# Reshaping a minibinder against a bacterial DNA methyltransferase

The starting design was a 68-residue minibinder that rested its second strand, second helix and nearby loops against a bacterial class I SAM-dependent DNA methyltransferase. Every structure and effect on binding described here came from computation, not experiment.

Target sequence: MIPDTPFLVIPEVSSERREYAPIGWLEPPVIPSNKLRLLANATLNEFAVLTSAMHMAWLRYIGGRLESRYQYSVGVNYNTFPMPPKASDLSRLEPLAQAVLDARAAHARATLAELYDPDLMPPNLRRAHRALDRAVDRLYLRAGFASERERVEHLFMLYERIRTPLDAVARGKPKRRRKSDSRGAA

Starting binder: DERKEFEKEFQKSFESNGNKSFYLPTPNGGRVILFTIEEELVEKDENGRYYLSDEVIDALFEIYKLFQ

A model of the two together, with the target as the first chain:
Amino acid sequence: MIPDTPFLVIPEVSSERREYAPIGWLEPPVIPSNKLRLLANATLNEFAVLTSAMHMAWLRYIGGRLESRYQYSVGVNYNTFPMPPKASDLSRLEPLAQAVLDARAAHARATLAELYDPDLMPPNLRRAHRALDRAVDRLYLRAGFASERERVEHLFMLYERIRTPLDAVARGKPKRRRKSDSRGAA
Amino acid sequence: DERKEFEKEFQKSFESNGNKSFYLPTPNGGRVILFTIEEELVEKDENGRYYLSDEVIDALFEIYKLFQ
């Protein structure tokens, strides 16, 4: 399927040494490789959050609990990741996301893999990511985070809050108005 | 009411992204909430169309309200 709007691509396998996931921002008519996970209908604010230290902290936490290497999957990583709660604040990320893309473009001869190698990452790209990380962190917690451990603790707390109402329904069988079922009628 | 409006907006997102995932539009054109719904919570009506029970919609609304 060829997307008709901007989309994100995420490598299925990433080195544990990487500080950031090398997420690609692509536009039609580019046809992505089948070795990449494609996220259709993407926005710059989604790119900003997914390329940030917050999302990377989640990847390492989930990967460290399940596998030794970072493997990105829709079901495990993308669909479990708690996005920032306030939608209206996300638009502030767009200039910072663009700054990351501009920093990548300033190194046109380097591949994305080279740019995101921790030994080779250019200082301007690293600065753009640091600025983005500060902004993303503050969408989750106004004071920001002092460590990856703090990021993970916050994300886990959000994950638990998100899952609680749905897990309760799954355990107790849903009450459905269309069938006149009530809670516990399973 | 707000619950009814949420259900309408969610149904649009659900149809656009498949029966497992949804997003809510924002005034700035971005996505607000990303999550999946387990297949055992997805129902099928007599015409073969996929739906979510009112109890599942109520749970999703509860989550949505947490993030407003």
């Amino acid at each position: 399927m060829i997307p008709d709007t901007p989309f994100l691509v995420i490598p299925e396998v990433s080195s544990e040494r990487r500080e950031y996931a090398p997420i690609g921002w692509l536009e039609p008519p580019v046809i992505p490789s089948n070795k990449l996970r494609l996220l259709a209908n993407a926005t710059l604010n989604e790119f900003a959050v997914l390329t940030s230290a917050m999302h990377m902290a989640w990847l390492r936490y989930i990967g460290g609990r399940l596998e030794s290497r970072y493997q990105y999957s829709v079901g495990v990583n993308y669909n479990t990741f708690p996005m920032p709660p306030k939608a209206s604040d996300l638009s502030r990320l767009e200039p910072l996301a663009q700054a990351v893309l501009d920093a990548r473009a300033a190194h046109a001869r380097a591949t994305l893999a080279e740019l995101y190698d921790p030994d080779l990452m250019p200082p301007n790209l690293r600065r753009a990511h640091r600025a983005l990380d500060r902004a993303v962190d503050r969408l989750y917690l106004r004071a920001g985070f002092a460590s990856e451990r703090e990021r993970v603790e916050h994300l886990f707390m959000l994950y638990e809050r998100i899952r609680t109402p749905l897990d309760a329904v799954a355990r107790g069988k849903p009450k459905r108005r269309r069938k006149s079922d009530s809670r516990g009628a399973a | 009411d707000e619950r009814k409006e949420f259900e309408k907006e969610f149904q649009k997102s659900f149809e656009s992204n498949g029966n497992k995932s949804f997003y809510l539009p924002t005034p700035n054109g971005g996505r607000v909430i990303l999550f999946t719904i387990e297949e055992e919570l997805v129902e099928k009506d007599e015409n073969g169309r996929y739906y979510l029970s009112d109890e599942v919609i109520d749970a999703l609304f509860e989550i949505y309200k947490l993030f407003q």

The binder's strand lay by target E46 and Y78, while its helix covered a nonpolar patch formed by target I162, P165 and L166. Each variant was built from and compared with the reference, meaning the best design so far.

## The strand and the target's backbone

The first variant combined T26I, R31L and I33Q. Loop residue T26 had touched target A87. On the strand, R31 had formed a salt bridge with target E46 and hydrogen bonds to A40 and Y78, while I33 had no steady partner. The resulting binder was predicted to grip more firmly and became the reference. In a shifted pose, I26 met target M83, L31 nestled among N45, E46, V49, P84 and L90, and Q33 hydrogen-bonded to the backbone of F81 and M83. Both burial and polar pairing may have contributed.

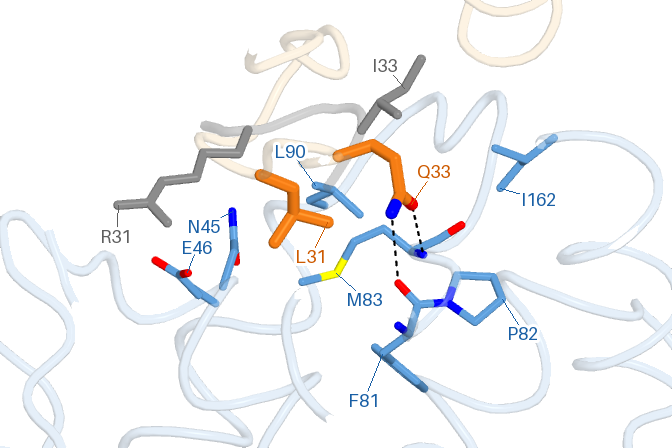
R31L and I33Q near target E46, F81, M83 and L90, with old side chains gray, new ones orange and target residues blue. These views use one predicted model apiece and draw its polar contacts as dashes; the text counts only contacts that most of the models share.

Q33I alone came next, removing the amide that bonded to target F81 and M83. In the model, it appeared to impair binding. I33 found no lasting contact, and binder I26 and N28 let go of target M83 and S88. Isoleucine's side chain cannot hydrogen-bond, which probably explained the loss.

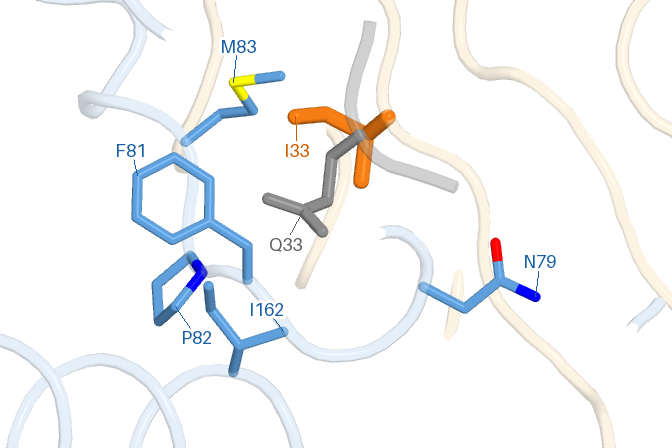
Q33I beside target F81, P82 and M83.

N28D, Q33L and A59I altered residues that had met target S88, the F81 and M83 backbone, and P165 and L166, respectively. This variant was predicted to bind far worse, and it could not be placed reliably. Losing the glutamine was a plausible cause, though not separable from the other changes.

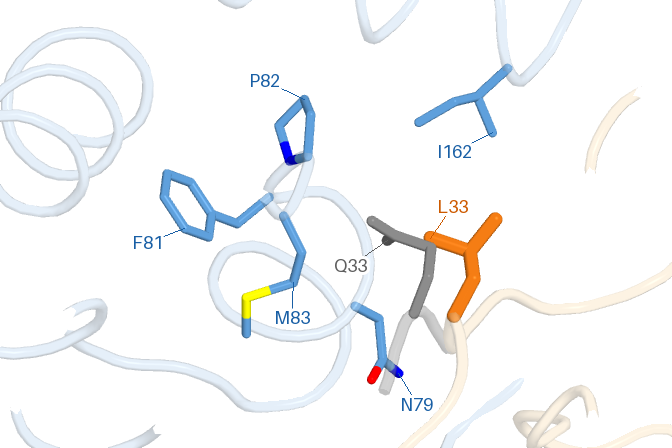
Q33L laid onto the reference pose, near target F81 and M83.

Q33M replaced the same backbone-binding amide, alongside K65A at a helix position that grazed target K86. The prediction classed the pair as affinity-reducing. M33 lay against target M83 without the hydrogen bonds, suggesting that packing was no substitute for them.

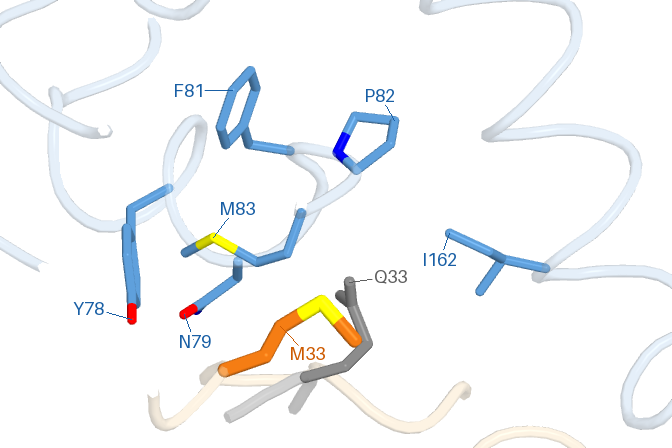
Q33M beside target F81, M83 and I162.

## The helix and the strand's flanks

G30T, L34Y and A59F changed a loop glycine skimming target T43 and E46, a strand leucine on Y78 and N79, and a helix alanine on P165 and L166. They yielded a binder expected to grip far less firmly. No dependable pose emerged, so crowding by the larger side chains remained a guess.

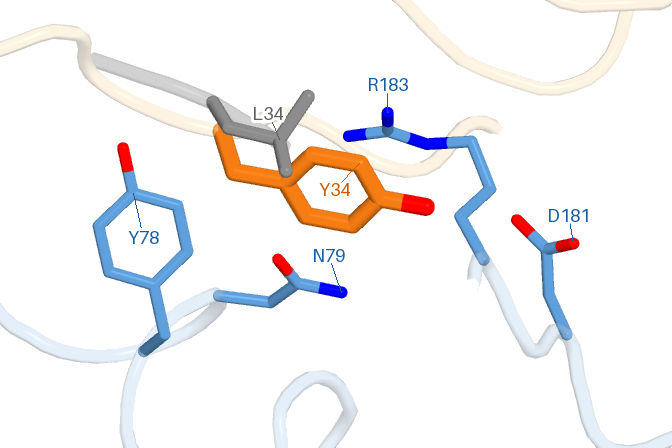
L34Y laid onto the reference pose, near target Y78 and N79.

G29M, L34Q and L41P followed. G29's backbone had bonded to target N45, L34 had rested on Y78 and N79, and loop residue L41 on V169, A170 and K173. Modeled binding was severely impaired, with no trustworthy placement to show why.

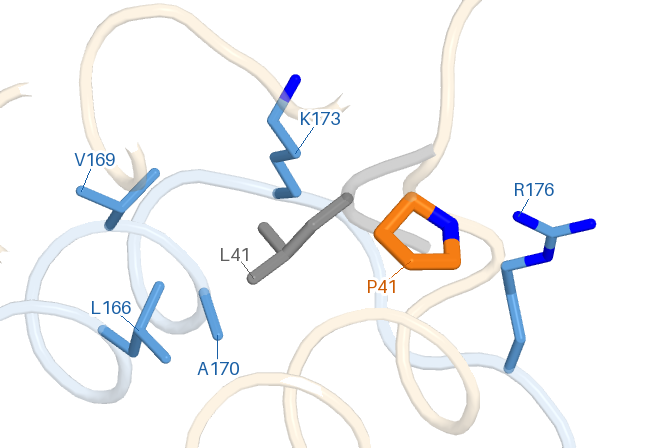
L41P laid onto the reference pose, near target V169, A170 and K173.

E62W alone replaced a helix glutamate lying against target P165. The variant bound far worse in the prediction, and its pose was uncertain. The bulky indole may not have fitted there.

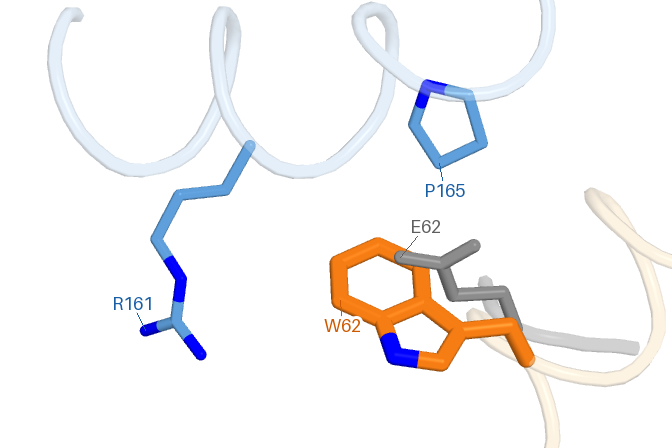
E62W laid onto the reference pose, near target R161 and P165.

G30K and I63F changed the glycine near target T43 and E46 and the helix isoleucine covering I162, P165 and L166. The computed effect was strongly affinity-reducing. Without a credible pose neither change could be blamed, although both added bulk.

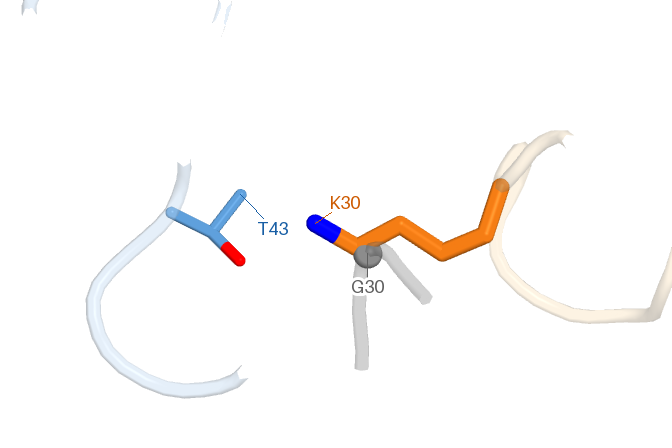
G30K laid onto the reference pose, near target T43.

## The strand and its adjoining loops

L34P, at the strand position on target Y78 and N79, gave a binder predicted to hold more firmly, and it became the reference. P34 kept both partners, and binder T36 gained a hydrogen bond to target N79. Proline often disrupts strands, but here its ring may have fixed a useful backbone shape.

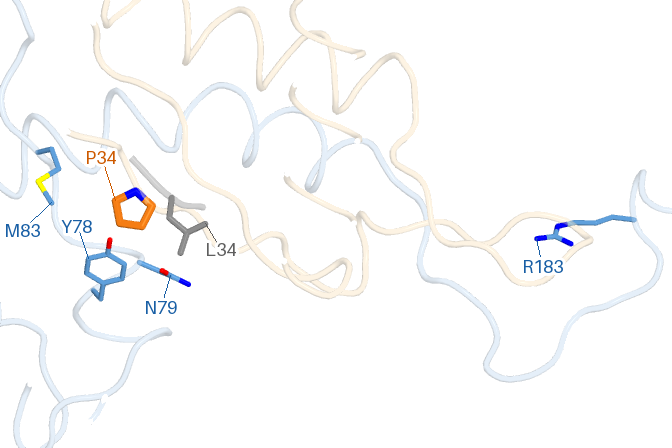
L34P beside target Y78 and N79.

P27S and E38P were both loop changes. P27 had leaned on target K86, and E38 had paired with R163 while sitting near the like-charged D167. Modeled binding appeared enhanced, and both were carried forward. S27 only brushed target P85 through S88, and P38 grazed L166, while binder Q33 gained packing on target P82. Relief of charge repulsion may have helped, but the contacts gave no clear explanation.

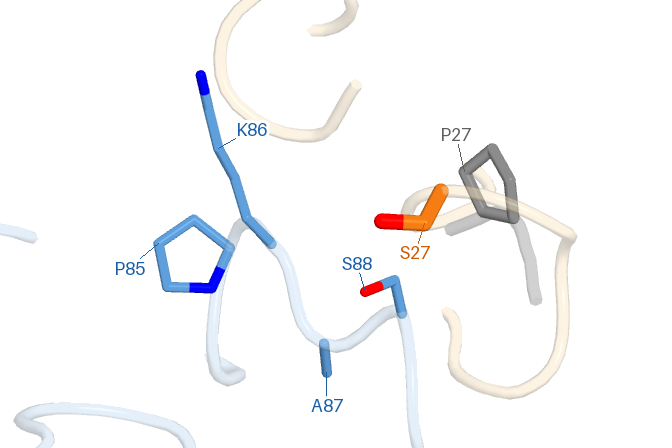
P27S beside target P85, K86, A87 and S88.

I26T and P34L restored two starting residues, where I26 had covered target M83, P84 and P85, and P34 had met Y78 and N79. Predicted binding was far worse. The pose shifted, leaving T26 without a steady partner and L34 with only glancing contacts. Packing at one or both sites probably helped seat the binder.

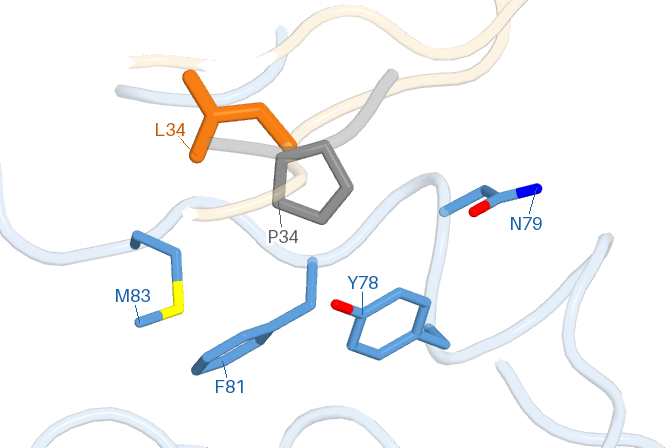
P34L among target Y78, N79, F81 and M83.

Q33N shortened the side chain that bonded to target F81 and M83 and rested on P82. It was computed to be sharply affinity-reducing. N33 still touched M83 but lost the backbone bonds, presumably because an amide held one carbon closer could not reach.

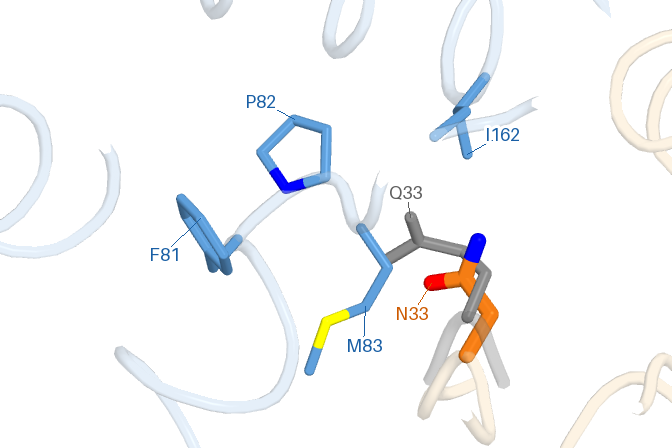
Q33N beside target F81, P82 and M83.

## Around target P85 and N79

I26F put an aromatic ring where isoleucine had lain on target M83, P84 and P85. The binder was predicted to grip about as firmly, so the reference stood. F26 kept the same partners, suggesting that extra size added little.

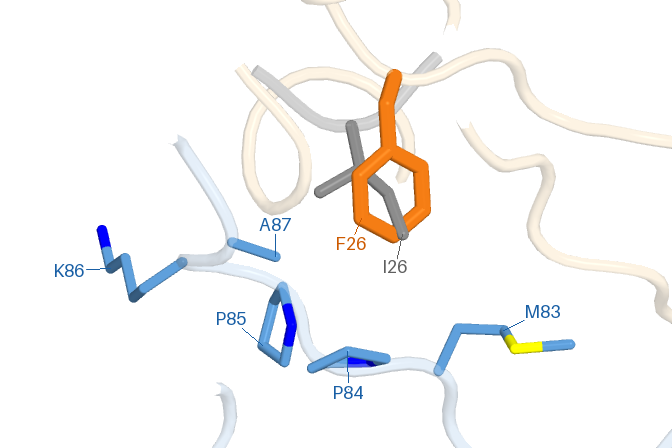
I26F beside target M83, P84 and P85.

I26F was then combined with N28I and L66F. I26 had covered target M83 through P85, N28 had brushed S88, and helix residue L66 had met R161 and I162. The combination appeared to impair modeled binding. F66 reached target P85, L158 and R161, but F26 lost steady contact and I28 merely skimmed L90. The two rings may have competed for room around P85.

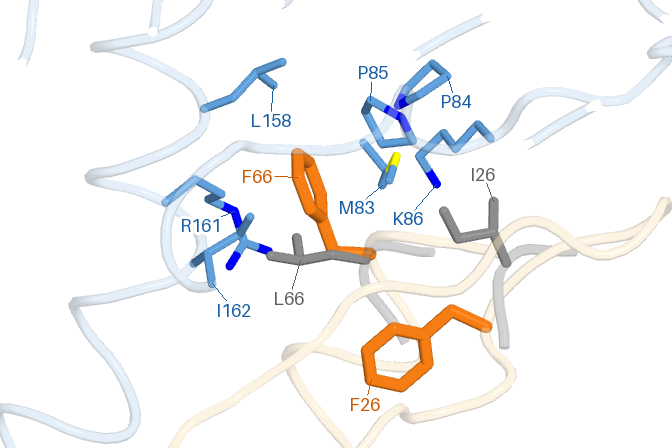
L66F and I26F near target M83, P85, L158 and R161.

S21M, F35I and L66F changed a first-strand serine bonded to target N79, a second-strand phenylalanine on L166, and the leucine on R161 and I162. The set was predicted to be affinity-enhancing and was kept. M21 lay against target N79, I35 lightly touched I162 and L166, and F66 met P85, L158 and R161 while its backbone bonded to K86. The ring may have fitted better with isoleucine at binder position 26, but no change was tested alone.

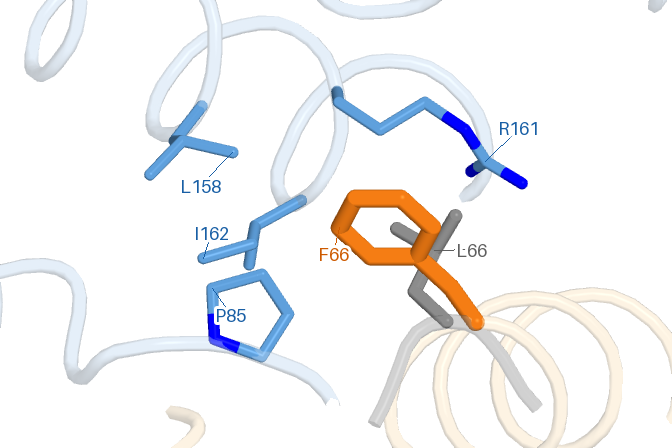
L66F among target P85, L158, R161 and I162.

## The interface as a whole

That last variant was the best overall, predicted to bind far better than the start. It carried S21M, T26I, P27S, R31L, I33Q, L34P, F35I, E38P and L66F.

Final binder: DERKEFEKEFQKSFESNGNKMFYLPISNGGLVQPITIPEELVEKDENGRYYLSDEVIDALFEIYKFFQ

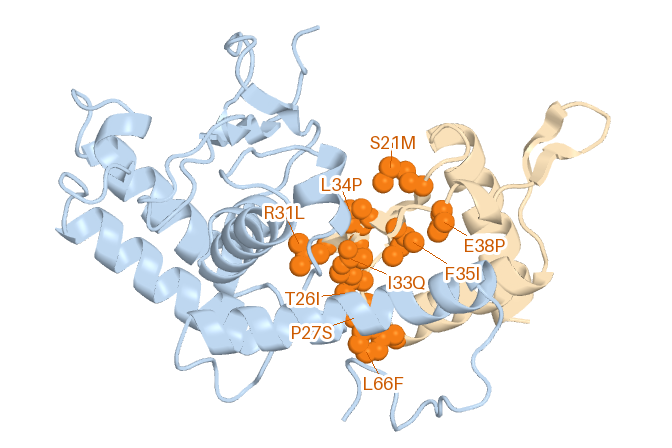
The final complex, with the target pale blue, the binder pale orange and side chains that differ from the start as orange spheres.

The predictions most clearly favored glutamine at binder position 33, long and polar enough to bond to the target's F81 and M83 backbone, and proline at 34 against Y78 and N79. Position 26 accepted isoleucine or, as a lone change, phenylalanine. Leucine at 31 and phenylalanine at 66 supplied nonpolar packing, though their support came only from combined changes. Binder L41, A59, L60, I63 and F67 covered the target's helical face from I162 to A170.

The predictions argued against shorter or nonpolar residues at binder position 33 and tryptophan at 62. Less certainly, they disfavored added bulk at 30, 59 and 63, and aromatic rings at both 26 and 66.